Engineer: Our nanobody covers a largely beta-stranded surface of LptC, a periplasmic lipopolysaccharide export protein, along with neighbouring loops.

The target is: MTNEGLVRAIVHSGYLKKFQQKNFIFLEDSVTVDFFDHSEIHTTHLTSNSAEINEKSNFMRAIQSVVVKSDSGITLFTDTLSWDHSKQRIFTDDSVQVVTEKQDTLYGVGFESDMEMKYWKILKPSGVTDRMINE

The starting binder is: EVQLVESGGGLVQTGGSLRLSCTASGSISRFNSLGWYRQVPGTQYELVAGILGESILFYEDSVKGRFTISRDNAKNTLYLQMNSLKPEDTGMYYCAGYEYTTEQSSWGQGTQVTVSS

This is the structural model for those sequences.
């Protein structure tokens, strides 16, 4: 934790790159991010192969094999996912798979949510659910 | 112009601890990001740990669970608490800050950390 502010995210990667005089931090060789709310309570866990963070805009993009597990109970799978901290939203335009807390699997193109993934939607849902029958 | 000065390096045994400090000649709050870099001679600089703003912490996996970055704006100081040190942590450690409004990076002169077997 910092002495002066509340921790909102902790990021780990196999390799951190920052080029001199660039606004970006590049994260490579497996990325994990844990997000925290204003009370420093964990909300969301992300994994991906790589990521970029724009230091100026505080915007993060996770790239390849993105999996997000929310403490509210959903799991999102996609190829690329963006965090816009200034607008407090998570989104992608890519194909998505969402596993709900009831174990229904939903598919589509595009995803949008708040930062805790409590309020979310698939922008272009496809077909009927492919959920496994629990018998 | 803000100058950064590192201190707290030294020689320690494997398993030991050090706390690095980086003190700014002006307000450390002017930096949008702050970080600790290390270099073993003959290698590239490695961003070991960083803070974006005051709330996003970054760590390389090699220091996960062992190093903790923090800042104290009242003292104009960035810290790196290094626990469970390994010989592989040996290197010159630099404090650096980036101020986006001027698009300038400021770097300290470095402090040597040497971890013996």

Analyst: Its CDR2 pairs backbone to backbone with target R8 through S13. Numbering is sequential along each chain, with no antibody scheme. All structures and outcomes here are model predictions, and experiments might show otherwise.

Engineer: Take S33->T + G53->N + Y98->S. Binder S33 hydrogen-bonds to target E55, G53 has no steady partner, and Y98 grazes target K18, K22 and N23. How does this candidate stack up?

Analyst: Ahead in predicted binding, so it becomes the incumbent, the base for further replacements. T33 keeps its bond and meets target K18, which S98 only grazes. N53 hydrogen-bonds to target N58 and the E55 backbone. Those bonds may help, but no replacement is isolated.

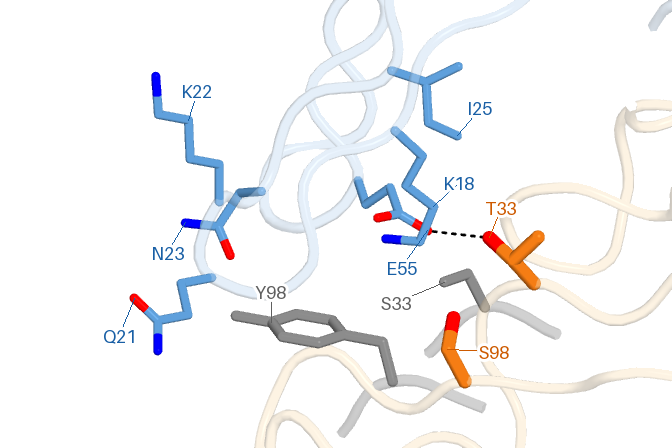
S33->T + Y98->S near target K18, N23 and E55, with old side chains gray, new ones orange and target residues blue. In every panel, a dashed line is a polar contact in that particular model; the discussion ignores those that don't recur across predictions.

Engineer: I56 rests against target A9, V11 and I53. How does I56->Q compare in affinity?

Analyst: It is predicted to fall far short, with no reliable binding arrangement. A polar amide probably suits that hydrophobic patch poorly.

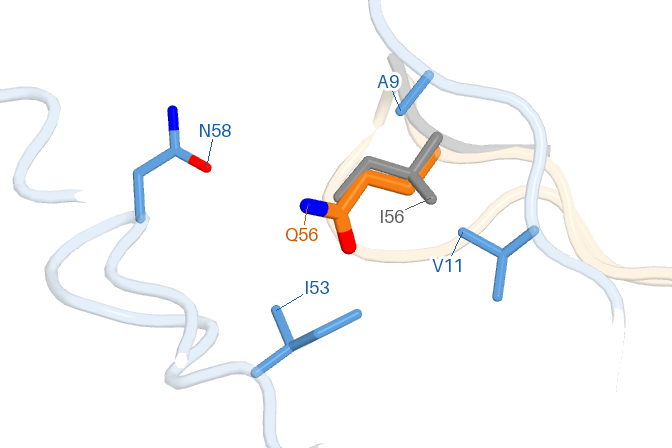
I56->Q laid onto the incumbent's pose, near target A9, V11 and I53.

Engineer: E103 has a backbone hydrogen bond with target Q20 and touches Q21. If built, would E103->N beat the incumbent?

Analyst: Probably not; they are computed to be even, so the incumbent stays. N103 merely brushes target Q21, suggesting those contacts contribute little.

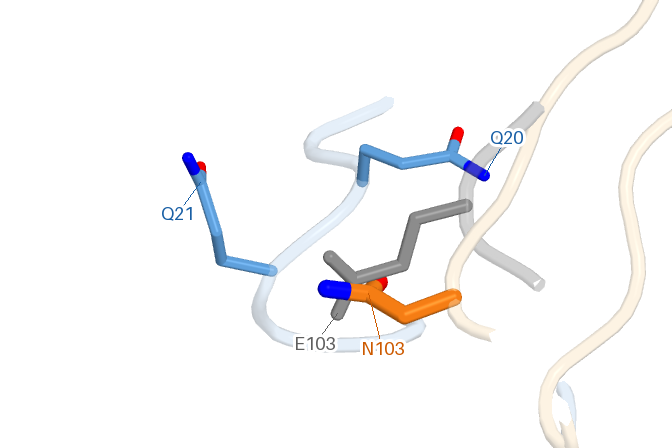
E103->N beside target Q20 and Q21.

Engineer: Consider F58->L + Y59->P + E103->Y. Besides E103's contacts, F58 touches target V11, S13, L16 and L27, while Y59 touches target I10 and pairs with the V11 and S13 backbone. Does this hold tighter?

Analyst: Seemingly not; its predicted grip loosens greatly, and its placement is uncertain. Proline lacks the backbone NH used in strand pairing, making P59 a suspect, though the effects are entangled.

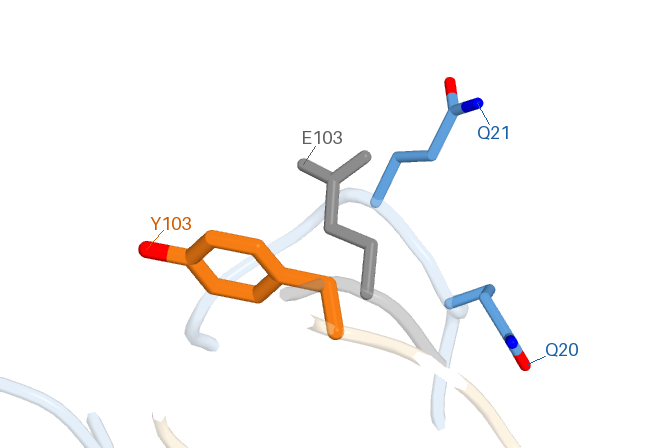
E103->Y overlaid on the incumbent's pose, near target Q20 and Q21.

Engineer: T33 touches target K18 and bonds to E55. Is binding preserved with T33->D?

Analyst: Essentially preserved in the prediction, and T33 stays. D33 forms a salt bridge with target K18 but sits near the negative E55, so attraction and repulsion may cancel.

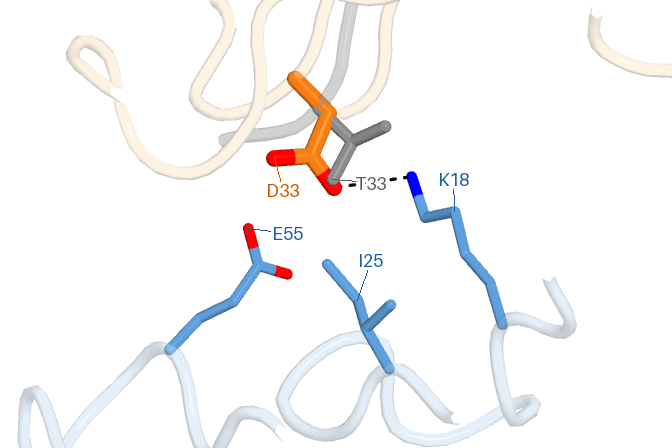
T33->D with target K18, I25 and E55.

Engineer: How does L52->P + Y59->F + Y100->M stack up? L52 leans on target I25, Y59 pairs with the target strand, and Y100 touches target K56.

Analyst: Far behind in modelled binding. P52 meets target I53, F59 keeps the pairing, and M100 hardly reaches target K56. Lost packing or a constrained CDR2 could be responsible.

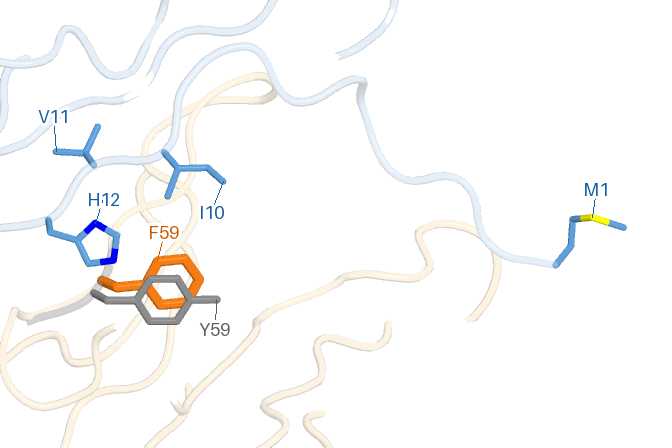
Y59->F beside target I10, V11 and H12.

Engineer: L52->P + L57->P + Y100->H revisits two of those positions, plus L57, which touches target V7 and I10 and pairs with A9 and V11. How does its affinity compare?

Analyst: It is expected to fall far short, and no dependable pose emerges. P57 plausibly interrupts the pairing, though the other replacements may contribute.

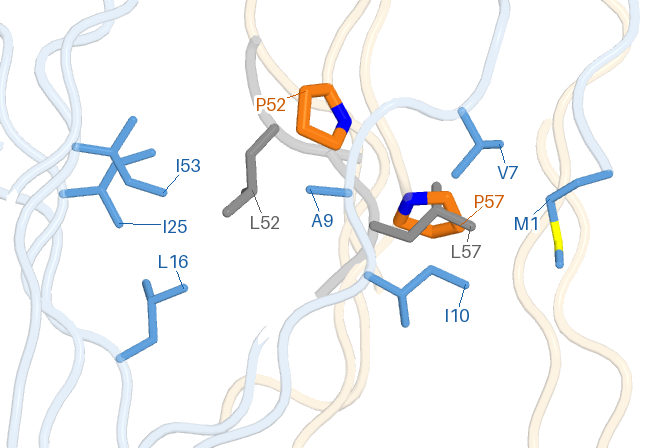
L57->P + L52->P laid onto the incumbent's pose, near target V7, A9, I25 and I53.

Engineer: Would N32->Y + T33->Y + I56->K beat the incumbent? N32 skims target E55, T33 bonds to it, and I56 occupies the hydrophobic patch.

Analyst: Probably not; predicted binding is far worse, with no convincing complex. Burying lysine's charge would be costly, consistent with the glutamine result, but the tyrosines might also crowd the interface.

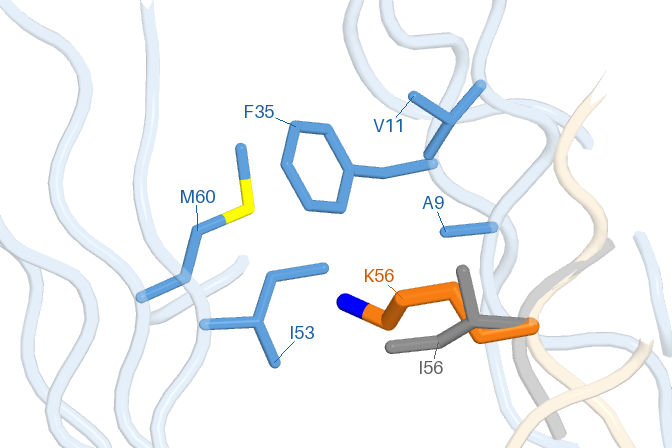
I56->K overlaid on the incumbent's pose, near target A9, V11 and I53.

Engineer: F58 lies against target V11, S13, L16 and L27. Does F58->H hold tighter?

Analyst: Seemingly not; its computed grip is much looser. H58 keeps those neighbours and hydrogen-bonds to target S13, which probably cannot repay burying a polar ring among hydrophobic side chains.

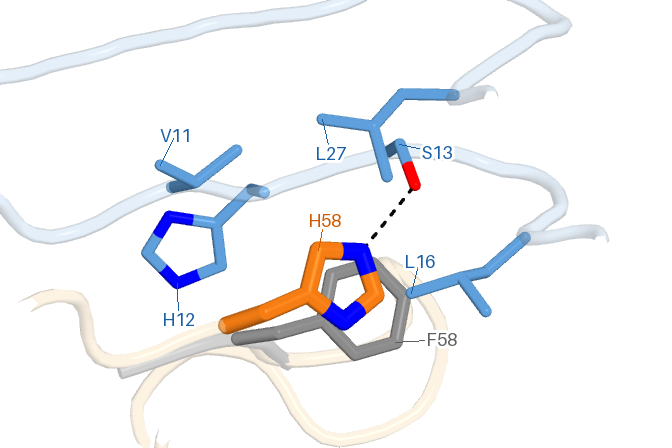
F58->H among target V11, S13, L16 and L27.

Engineer: Is binding preserved with S55->M + L57->I? Both positions pair with the target backbone, S55 also touching target R8, and L57 target V7 and I10.

Analyst: Yes, predicted binding is about the same, and the incumbent stays. The pairing survives, M55 reaches target N58 and H85, and I57 loses target I10. The backbone may matter most here.

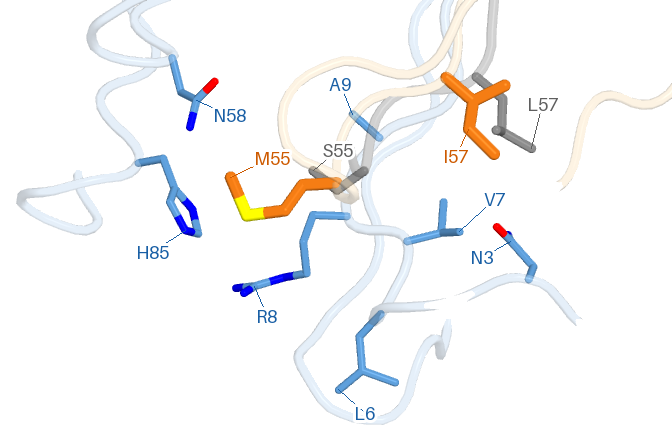
S55->M + L57->I near target V7, R8, N58 and H85.

Engineer: L52 touches target I25, and S105 hydrogen-bonds to target Q20. Where does L52->W + S105->N stand?

Analyst: Ahead in predicted binding, and both replacements carry forward. The pose shifts, with W52 against target I53, N58, F59 and M60, while N105 just grazes target K18 and Q20. The broad indole probably buries more hydrophobic surface, although its share cannot be separated.

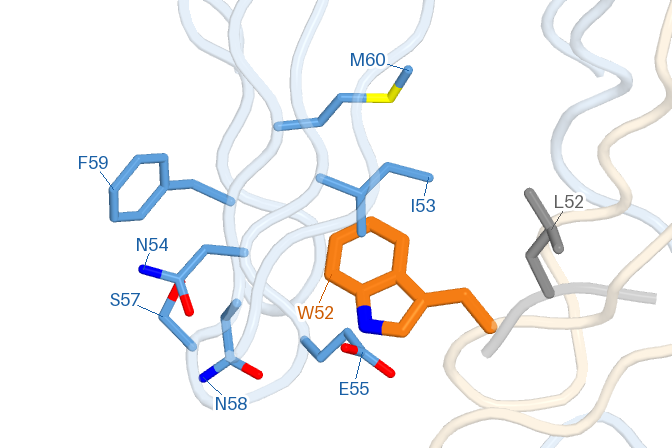
L52->W with target I53, N58, F59 and M60.

Engineer: F58 now touches target V11, L16, I25 and I53. How does F58->L alone compare?

Analyst: It outperforms the incumbent in predicted affinity and replaces it. L58 retains target V11 and I53, while binder N32, Y37 and Q44 gain target N58, K18 and K17 respectively. A smaller, still hydrophobic side chain may let the binder settle. This strengthens suspicion of P59 in the earlier triple, though the pose has since changed.

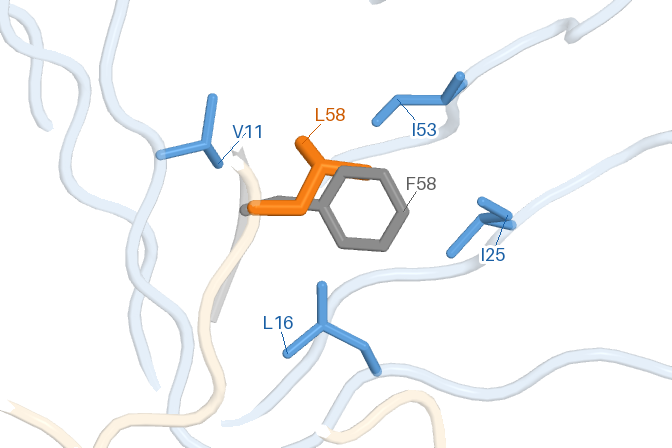
F58->L among target V11, L16, I25 and I53.

Engineer: T33 bonds to target E55, and I56 now contacts target A9, W83 and H85. Would T33->I + I56->F win?

Analyst: Probably not; it is predicted to bind worse. I33 touches target I25 and E55 without the hydrogen bond, and F56 meets target A9, F35 and W83. Several framework contacts disappear. The lost hydroxyl or the added bulk could explain it.

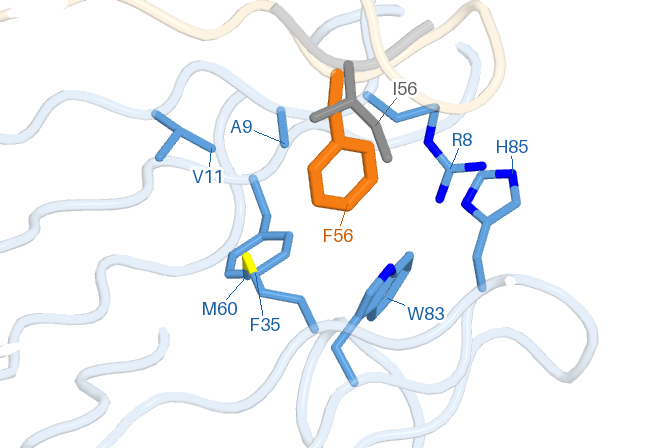
I56->F near target A9, F35, W83 and H85.

Engineer: Does S55->K + Y59->S hold tighter? Beyond their backbone pairing, S55 touches target R8, and Y59 covers target I10 and H12.

Analyst: Seemingly not; the modelled grip weakens sharply, leaving no trustworthy pose. Lysine may repel target R8, and serine may give up useful ring packing.

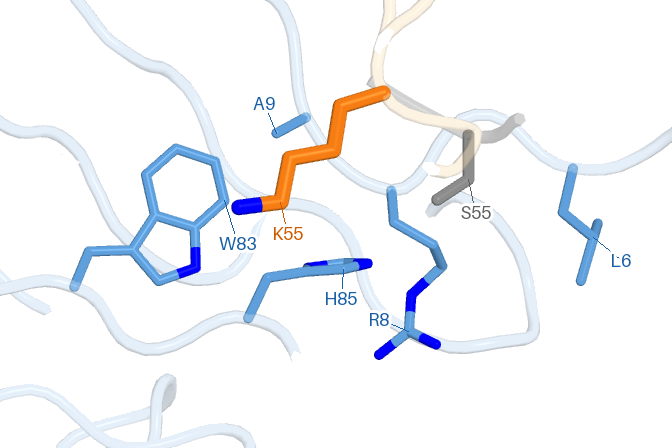
S55->K laid onto the incumbent's pose, near target R8, W83 and H85.

Engineer: Is binding preserved with Y59->F + S98->V + E103->V? Y59 sits as before, S98 now hydrogen-bonds to target N23 and K56, and E103 to target N23.

Analyst: No, predicted binding is greatly reduced, with no clear docking position. Valine side chains cannot make those bonds, which may explain it. Yet both candidates containing F59 fare badly, so tyrosine's hydroxyl could matter in ways the contacts don't show.

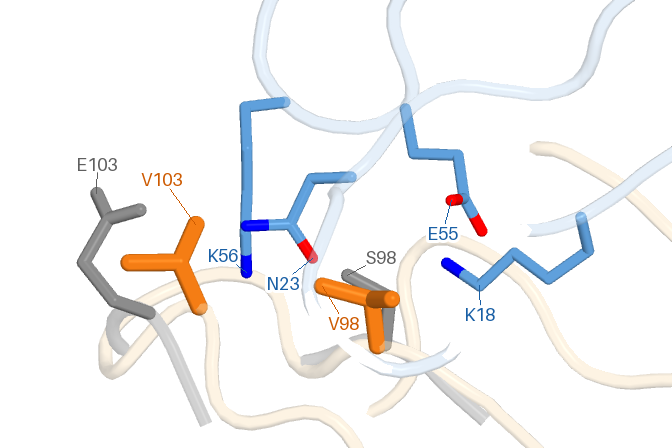
E103->V + S98->V overlaid on the incumbent's pose, near target N23 and K56.

Engineer: Which design is best overall?

Analyst: The one carrying S33->T + L52->W + G53->N + F58->L + Y98->S + S105->N, predicted to bind far better than the start.

Its sequence is: EVQLVESGGGLVQTGGSLRLSCTASGSISRFNTLGWYRQVPGTQYELVAGIWNESILLYEDSVKGRFTISRDNAKNTLYLQMNSLKPEDTGMYYCAGSEYTTEQNSWGQGTQVTVSS

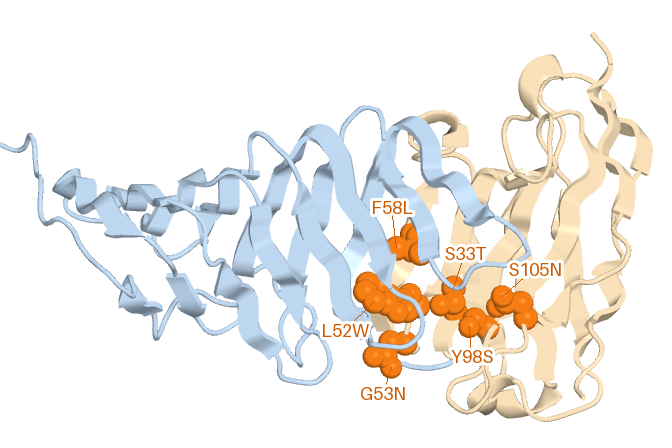
The whole final complex, target pale blue and binder pale orange, with changed side chains as orange spheres.

Engineer: What does this target want from a binder?

Analyst: The predictions favor an unbroken strand, with binder positions 55, 57, 59 and 61 pairing along target R8 through S13. Around it they favor hydrophobic packing: tryptophan at binder 52, isoleucine at 56, leucine or isoleucine at 57, leucine at 58 and tyrosine at 59. Polar binder residues N32, T33 and S98 supply hydrogen bonds toward target N23, E55, K56 and N58.

The clearest thing to avoid is a polar side chain at binder 56 or 58. Combined replacements also argue, less directly, against proline in CDR2, lysine beside target R8, and hydrophobic substitutes for the hydrogen-bonding residues.